# Designing an antibody Fv against a Bacillaceae NIPSNAP domain-containing protein

The starting design was an antibody Fv set against a helical face of a NIPSNAP domain-containing protein from Bacillaceae.

Target: MNKITVLTEYKAEDGKKENVLSAIDELKEQIEALGGREVIIYEGVDQPGLFVEQFLLPNMQAYEKMKRIREEERIDFWQTFNSYILGGKKKINMWAFEKK

Starting design: VH: EVQLLESGGGLVQPGGSLRLSCAASGFKKKNGLSGWVRQAPGKGLEWVSSIYGIRDKTYYADSVKGRFTISRDNSKNTLYLQMNSLRAEDTAVYYCAKQKDGSAVLVFAYWGQGTLVTVSS VL: DIQMTQSPSSLSASVGDRVTITCRASQYIYYDLNWYQQKPGKAPKLLIYSVWLLHSGVPSRFSGSGSGTDFTLTISSLQPEDFATYYCQQDKSDPYTFGQGTKVEIK

In silico complex, binder last:
């Protein structure tokens, strides 16, 4: 099976955009530690405070673990990072795609 | 280069106390997972204690709870294990271990070489 | 507490053999399983975390699989440096228990 392309989308809470920007380097590290590769983080040009993560994962099991780790917040980084997001972790949208 | 070096092991009588130290170098982050794992002679690995996070949240195996205290001094990059009320069954090689910087999971990626604690009359 | 049971406790194999070690958790642990290698007189080394993710520097002949309660470490072609004891460990919840170990010996 080919690698999975993951897109993750969320908006920063009012007054928290700089917190998200300051966390980007560690965010990439955390994604890479869970098997992520070719990690790119975008901010919306005409939607300031909207962020999209793009990365590759090796399989759907890695995708499932990524979602669970970010939701469970056992890792301090995710607990803090999710607090920067408008609507919190429940408003972090993640999708897995297969290249065709 | 990441390095962990344990010290403070030795021979002690039952009921005695020891303090183990683990000097860490090559880590950028201070608040990651650190812990102690022991191995009795000829036996398997046994998790003893962990410390994690910015508030230094601590966790203990039932066998050591109330007798052992894990702590760390981030200014010295040093992890400690204070062992009180030692028993013969505490005899083991004690390893310190740490997660990798930026790890997304609570796993011990780096280990020291161990320090021997012998509890004997 | 979550008990981790490894099978077999020991095995004998030749260089080039395919080796399979299993680990069973007493409770559901999702994908929160790690594998370590330990040689006599040496500290353990992390091989695999999150069931299938190879730690940096670990050869590709090592692989992991499984989910939930049943997990497998596979060495596709055993090398002389692979004769060691292997431990699984769960990191779902404290206490973060290890299996009892599987010793891989030269035949």
């Amino acid at each position: 099976m080919n690698k999975i392309t993951v897109l993750t989308e969320y908006k920063a809470e009012d007054g928290k955009k700089e917190n998200v920007l300051s966390a980007i380097d560690e965010l990439k590290e955390q994604i890479e530690a869970l098997g992520g590769r070719e990690v790119i983080i975008y901010e919306g040009v005409d939607q300031p405070g909207l962020f999209v993560e793009q990365f590759l994962l090796p399989n759907m099991q890695a995708y499932e673990k990524m979602k669970r780790i970010r939701e469970e917040e056992r890792i301090d980084f995710w607990q803090t990072f999710n607090s920067y997001i408008l609507g919190g972790k429940k408003k972090i949208n993640m999708w897995a795609f297969e290249k065709k | 280069e990441v390095q962990l070096l344990e010290s403070g092991g030795g021979l002690v009588q039952p009921g005695g106390s020891l303090r183990l130290s683990c000097a860490a170098s090559g880590f950028k982050k201070k608040n990651g997972l650190s812990g102690w794992v022991r191995q009795a002679p000829g036996k398997g690995l046994e998790w003893v204690s962990s410390i994690y996070g910015i508030r230094d949240k601590t966790y203990y195996a039932d066998s050591v709870k109330g007798r052992f205290t894990i702590s760390r001094d981030n200014s010295k990059n040093t992890l400690y294990l204070q062992m009180n009320s030692l028993r013969a069954e505490d005899t083991a090689v004690y390893y310190c271990a740490k997660q990798k910087d930026g790890s997304a999971v609570l796993v011990f990626a780096y280990w020291g070489q161990g320090t021997l604690v012998t509890v004997s009359s | 507490d979550i008990q981790m049971t490894q099978s077999p406790s020991s095995l004998s194999a030749s260089v080039g053999d395919r080796v399979t070690i299993t680990c069973r958790a007493s409770q559901y642990i999702y994908y929160d399983l790690n594998w370590y290698q330990q040689k006599p007189g040496k500290a353990p080394k992390l091989l695999i975390y999150s069931v299938w993710l190879l730690h940096s520097g670990v050869p590709s002949r090592f692989s992991g699989s499984g989910s939930g309660t049943d997990f497998t470490l596979t060495i596709s072609s055993l090398q002389p440096e692979d004769f060691a004891t292997y431990y699984c460990q769960q990191d779902k919840s404290d206490p973060y228990t290890f299996g009892q170990g599987t010793k891989v010996e030269i035949k």

Numbering is sequential along each chain, and binder residues are marked VH or VL. VL covered the target helix spanning Q61 to R68, where VL D32 formed salt bridges with K65 and R68. VH CDR-H3 lay against target Q30, L34 and I75, CDR-H2 reached D76, and VH K29 paired with E26 and E29.

All structures here are models, and computation alone decided whether a mutation strengthened, weakened or maintained binding. The starting design served as the first lead.

## 1. VH 106 and VL 52

Mutating L to Y at position 106 of VH and W to L at position 52 of VL was predicted to impair binding severely. VH L106 had rested against target I75, and VL W52 against Q61 and A62. The variant could not be placed reliably, but crowding at the first site or lost aromatic surface at the second may have contributed.

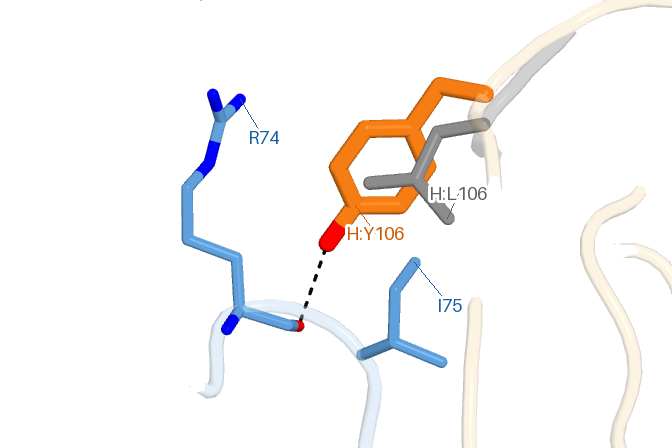
VH L to Y at position 106 near target R74 and I75, with the old side chain gray, the new one orange and target residues blue. Each close-up shows one of several predicted models, with close polar atoms joined by dashes; the text follows the consensus of the predictions, so the two can differ.

## 2. VH 102 and VL 53

With G to Q at position 102 of VH and L to A at position 53 of VL, the Fv was predicted to bind far more weakly. VH G102 had only grazed target E29, Q30 and A33, while VL L53 covered L34 and G35. No dependable binding mode emerged. Glutamine may have needed too much room, or alanine supplied too little hydrophobic surface.

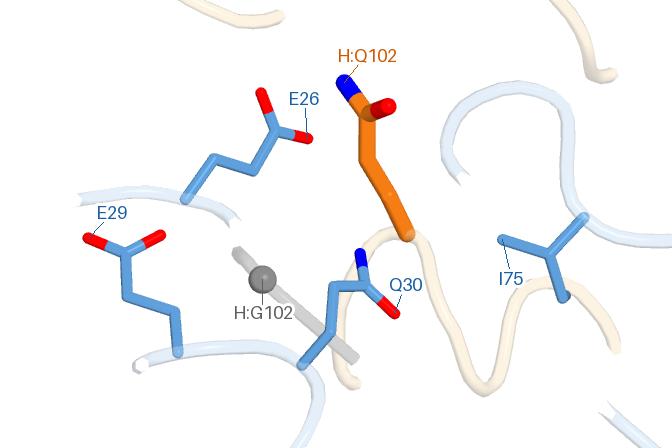
VH G to Q at position 102, overlaid on the earlier pose, with target E26, E29, Q30 and I75.

## 3. VL 30

Y to N at position 30 of VL was predicted to be damaging. This CDR-L1 tyrosine had lain against target R68. The new arrangement was uncertain, but a small amide probably could not replace the broad surface a ring offers arginine.

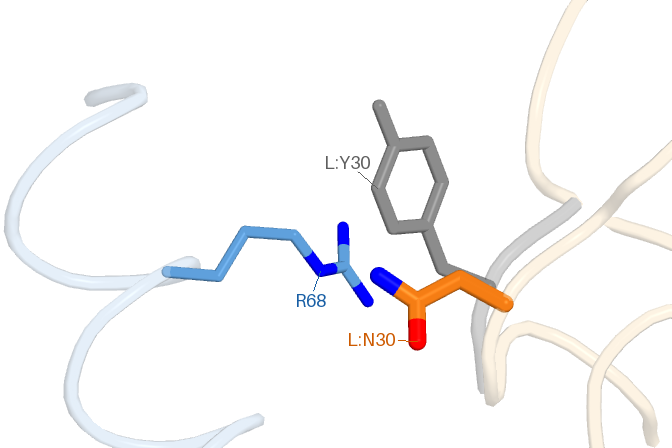
VL Y to N at position 30, beside target R68.

## 4. VH 54 and 102

Two VH mutations, I to S at position 54 and G to P at position 102, were predicted to improve binding and gave the new lead. VH S54 kept the backbone hydrogen bond to target D76, and VH P102 settled against E29, which glycine had only brushed. Proline may also have stiffened CDR-H3, although neither mutation was tested alone.

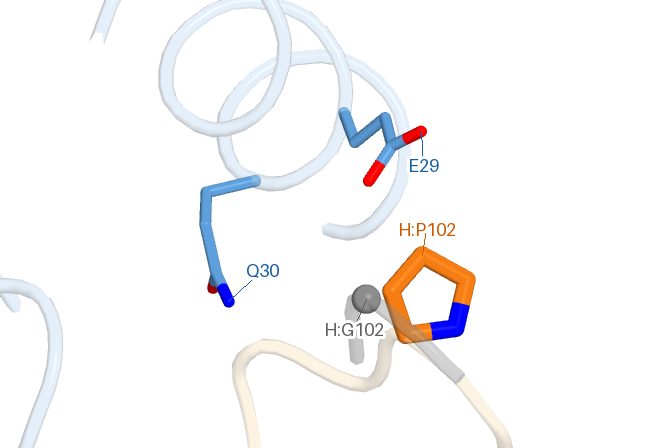
VH G to P at position 102, with target E29 and Q30.

## 5. VL 50 and 92

In VL, S to G at position 50 plus K to N at position 92 was predicted to be strongly deleterious. VL S50 had touched and hydrogen-bonded to target K65, and the VL K92 backbone had bonded to R74. The variant's placement was unresolved, though glycine necessarily removed the serine hydroxyl.

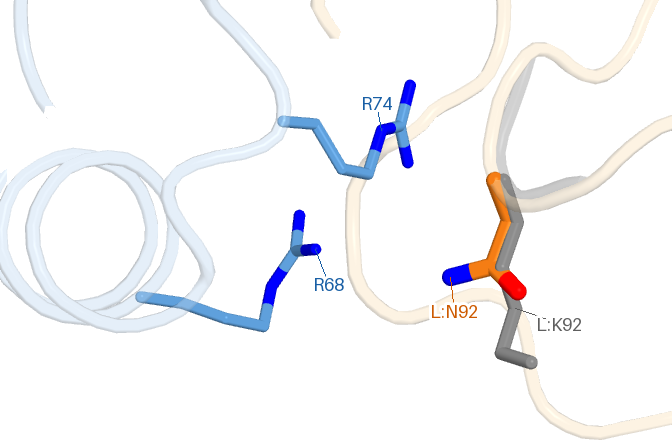
VL K to N at position 92, with target R68 and R74.

## 6. VH 52 and VL 92

Y to R at position 52 of VH, with K to Y at position 92 of VL, was predicted to weaken binding. VH Y52 had leaned on target D76 and hydrogen-bonded to its backbone. Arginine lost both contacts and brought a positive charge near R74, a plausible penalty. VL Y92 retained the backbone bond to R74.

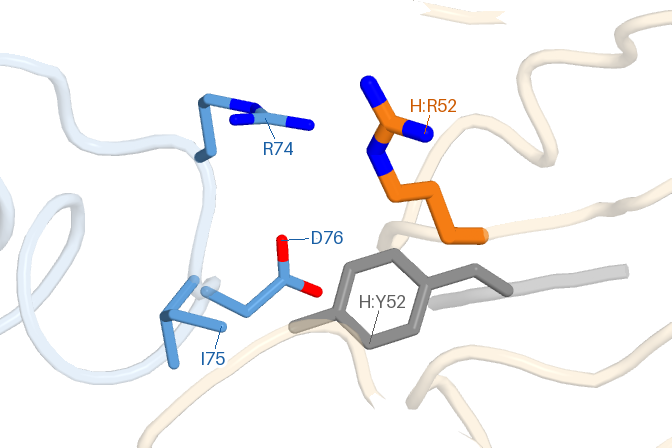
VH Y to R at position 52, with target R74, I75 and D76.

## 7. VH 52 and VL 53

Pairing Y to R at position 52 of VH with L to I at position 53 of VL was predicted to impair binding. VH R52 again gave up the target D76 contacts and only skimmed R74. VL I53 held L34 but not G35. A new salt bridge from VH K28 to target E29 apparently did not compensate.

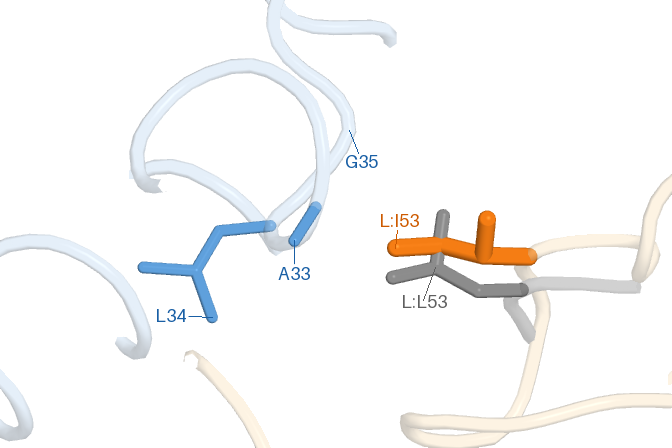
VL L to I at position 53, with target A33, L34 and G35.

## 8. VH 54 and 105

The VH mutations S to T at position 54 and V to F at position 105 were predicted to be highly damaging. VH S54 had bonded to target D76 through its backbone, and VH V105 had sat lightly among L34, K65, I69 and I75. Phenylalanine may have overfilled that space, but no trustworthy model showed this.

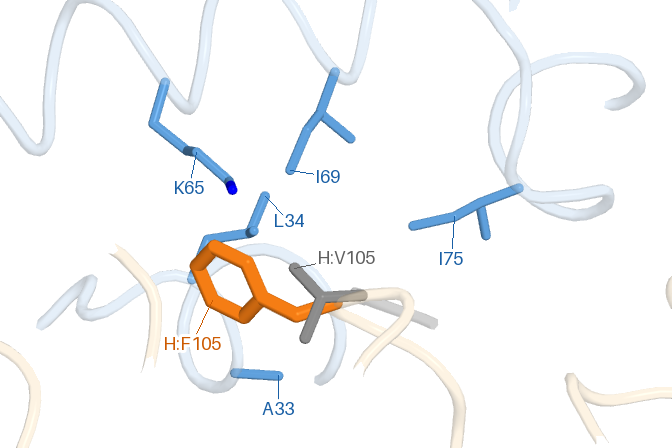
VH V to F at position 105, with target A33, L34, K65, I69 and I75.

## 9. VL 32 and 52

Given D to E at position 32 and W to S at position 52, both in VL, the design was predicted to bind much more weakly. Its orientation was unclear. Glutamate kept the charge but may have misaligned the salt bridges to target K65 and R68, while serine removed the ring covering Q61 and A62.

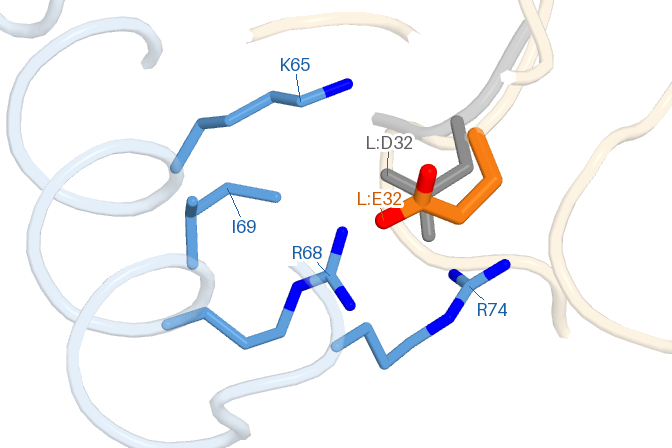
VL D to E at position 32, overlaid on the earlier pose, with target K65, R68, I69 and R74.

## 10. VH 52 and VL 92

Y to S at position 52 of VH and K to L at position 92 of VL were together predicted to impair binding greatly. The complex could not be modelled with confidence. Serine was probably too short to reproduce tyrosine's contacts with target D76, and the fate of the VL backbone bond to R74 was unknown.

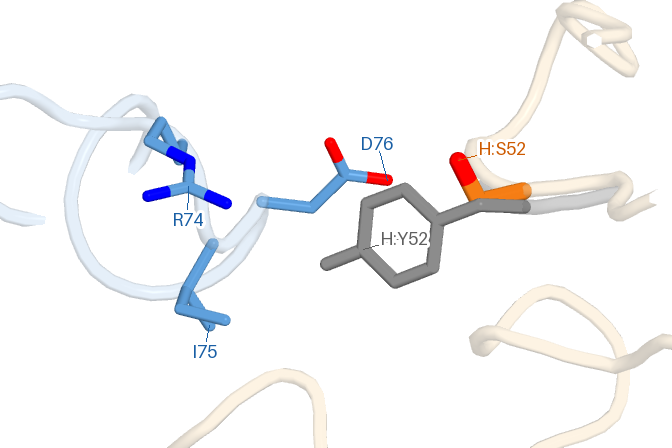
VH Y to S at position 52, with target R74, I75 and D76.

## 11. VH 100 and VL 92

K to G at position 100 of VH, combined with K to Y at position 92 of VL, was predicted to be advantageous, and both were carried forward. The contacts did not explain this. VH position 100 had no stable target contact either way, VL Y92 only brushed target R68 and R74, and hydrogen bonds to R74 from VL positions 92 and 96 disappeared. Removing two lysines may have eased repulsion from this basic patch.

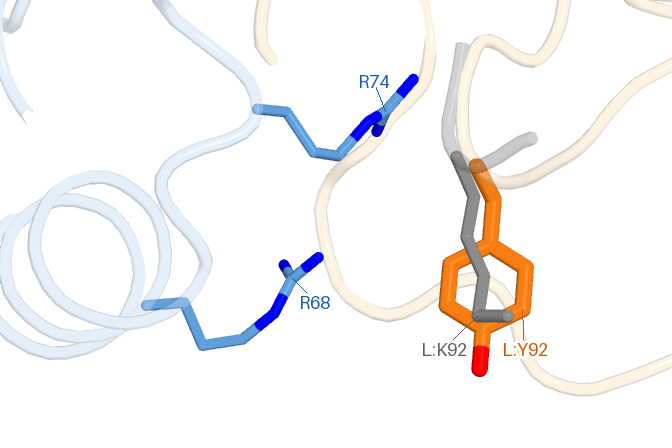
VL K to Y at position 92, with target R68 and R74.

## 12. VH 105

V to I at position 105 of VH was predicted to be severely deleterious. Valine had made only glancing contact with target L34, K65, I69 and I75, and the variant found no convincing placement. Such a response to one extra carbon suggested little spare room, consistent with the phenylalanine trial.

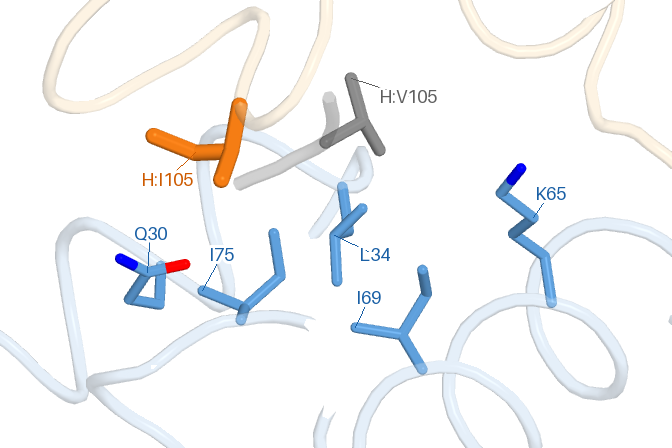
VH V to I at position 105, overlaid on the earlier pose, with target Q30, L34, K65, I69 and I75.

## 13. VH 52 and 107

In VH, Y to R at position 52 with V to A at position 107 was predicted to be roughly neutral, and the current lead was kept. Arginine surrendered tyrosine's contacts with target I75 and D76 and merely grazed R74. Neither residue at VH position 107 engaged the target steadily, so the contacts left the result unexplained.

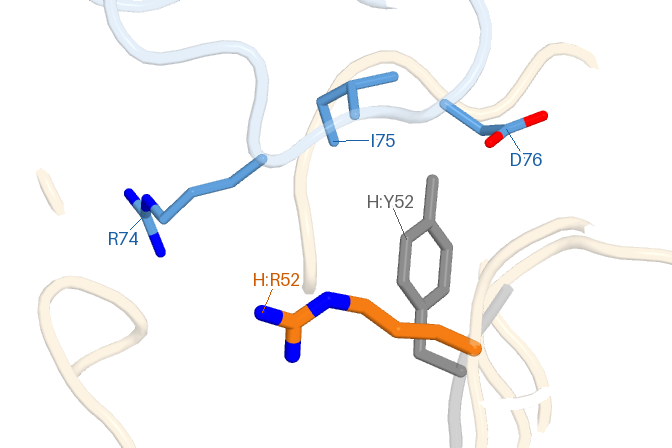
VH Y to R at position 52, with target R74, I75 and D76.

## 14. VH 53 and VL 92

G to M at position 53 of VH plus Y to W at position 92 of VL was predicted to reduce binding. VH M53 lost glycine's faint contact with target D76, and neighboring hydrogen bonds rearranged, with VH R55 reaching E73 and Q79. VL W92 lay against R68 and bonded to R74 through its backbone, but VL Y30 lost R68. The two rings may have competed for one arginine.

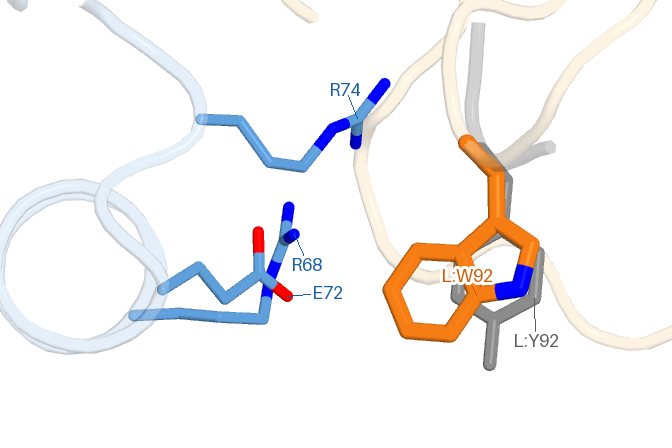
VL Y to W at position 92, with target R68, E72 and R74.

## 15. VL 53 and 96

The VL pair L to E at position 53 and Y to M at position 96 was predicted to impair binding sharply. Glutamate scarcely reached target L34, perhaps because a charge suited that hydrophobic spot poorly. Methionine, like tyrosine, only skimmed R74. VH Y52 also lost D76, although VH N31 gained a hydrogen bond to it and VL D94 a salt bridge to R74.

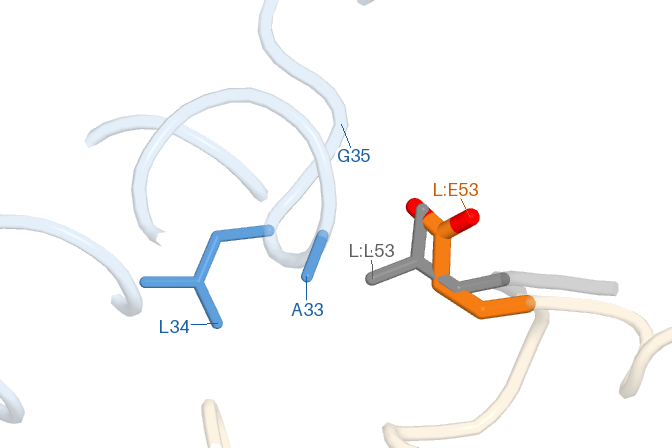
VL L to E at position 53, with target A33, L34 and G35.

## 16. VH 106

L to I at position 106 of VH was predicted to be very damaging. Isoleucine still met target I75, and VH Y52 even gained contacts with R74, so the contacts offered no explanation. Branching nearer the backbone may have strained CDR-H3.

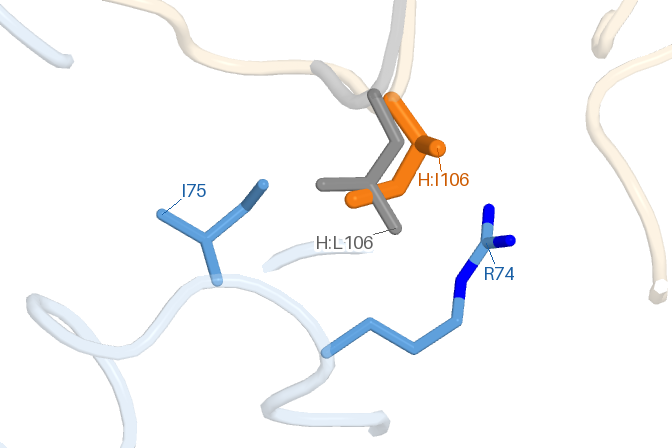
VH L to I at position 106, with target R74 and I75.

## 17. VH 107

V to A at position 107 of VH was predicted to be beneficial and became the current lead. Neither side chain held a target contact, so the effect was presumably indirect, perhaps through loop shape. VH Y52 gained a hydrogen bond to the target R74 backbone, while VL Y31 lost its backbone bond to K65 and VL D32 neared the like-charged E72. This gain suggested that alanine had offset a cost of VH R52 in trial 13.

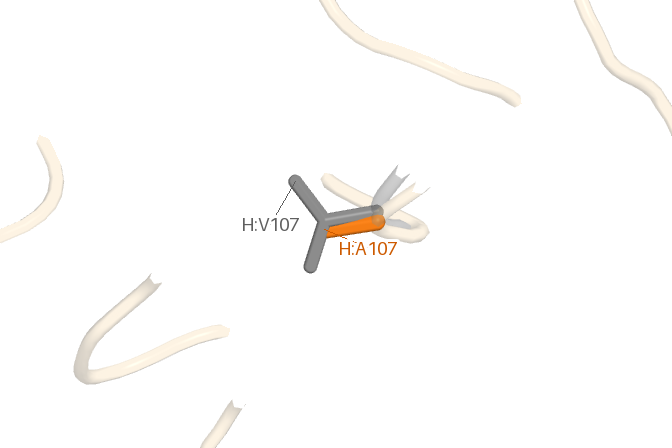
VH V to A at position 107, with no target residue close enough to draw.

## The resulting design

The best design carried VH S54, G100, P102 and A107, with VL Y92. It was predicted to bind far more tightly than the start, with moderate confidence in the modelled interface.

Final design: VH: EVQLLESGGGLVQPGGSLRLSCAASGFKKKNGLSGWVRQAPGKGLEWVSSIYGSRDKTYYADSVKGRFTISRDNSKNTLYLQMNSLRAEDTAVYYCAKQGDPSAVLAFAYWGQGTLVTVSS VL: DIQMTQSPSSLSASVGDRVTITCRASQYIYYDLNWYQQKPGKAPKLLIYSVWLLHSGVPSRFSGSGSGTDFTLTISSLQPEDFATYYCQQDYSDPYTFGQGTKVEIK

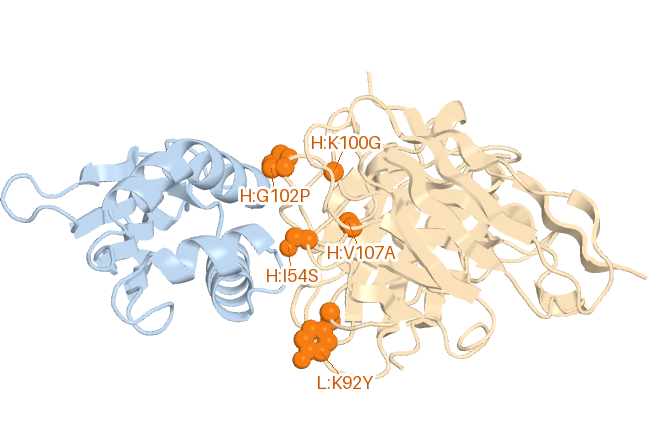
The final complex, with the target pale blue, the binder pale orange and side chains that differ from the start as orange spheres.

## What this target wants

The predictions favored an acidic VL D32 facing target K65, R68 and R74, surrounded by aromatics: VL Y30 on R68, VL Y31 on Q61, E64 and K65, and VL W52 on Q61 and A62. VL S50 added a hydroxyl for K65. Nonpolar VL L53 and VH A104 covered L34, VH Y52 bonded to the backbone of R74 and D76, and VH K29 supplied a positive charge for E26.

In CDR-H3, the models preferred valine at VH 105, leucine at VH 106 against target I75, and a small alanine at VH 107. Proline at VH 102 was favored as part of a pair.

Single mutations argued against isoleucine at VH 105 or 106 and asparagine at VL 30. Paired mutations argued less firmly against arginine at VH 52 near target R74, a charge beside L34, and shrinking VL W52.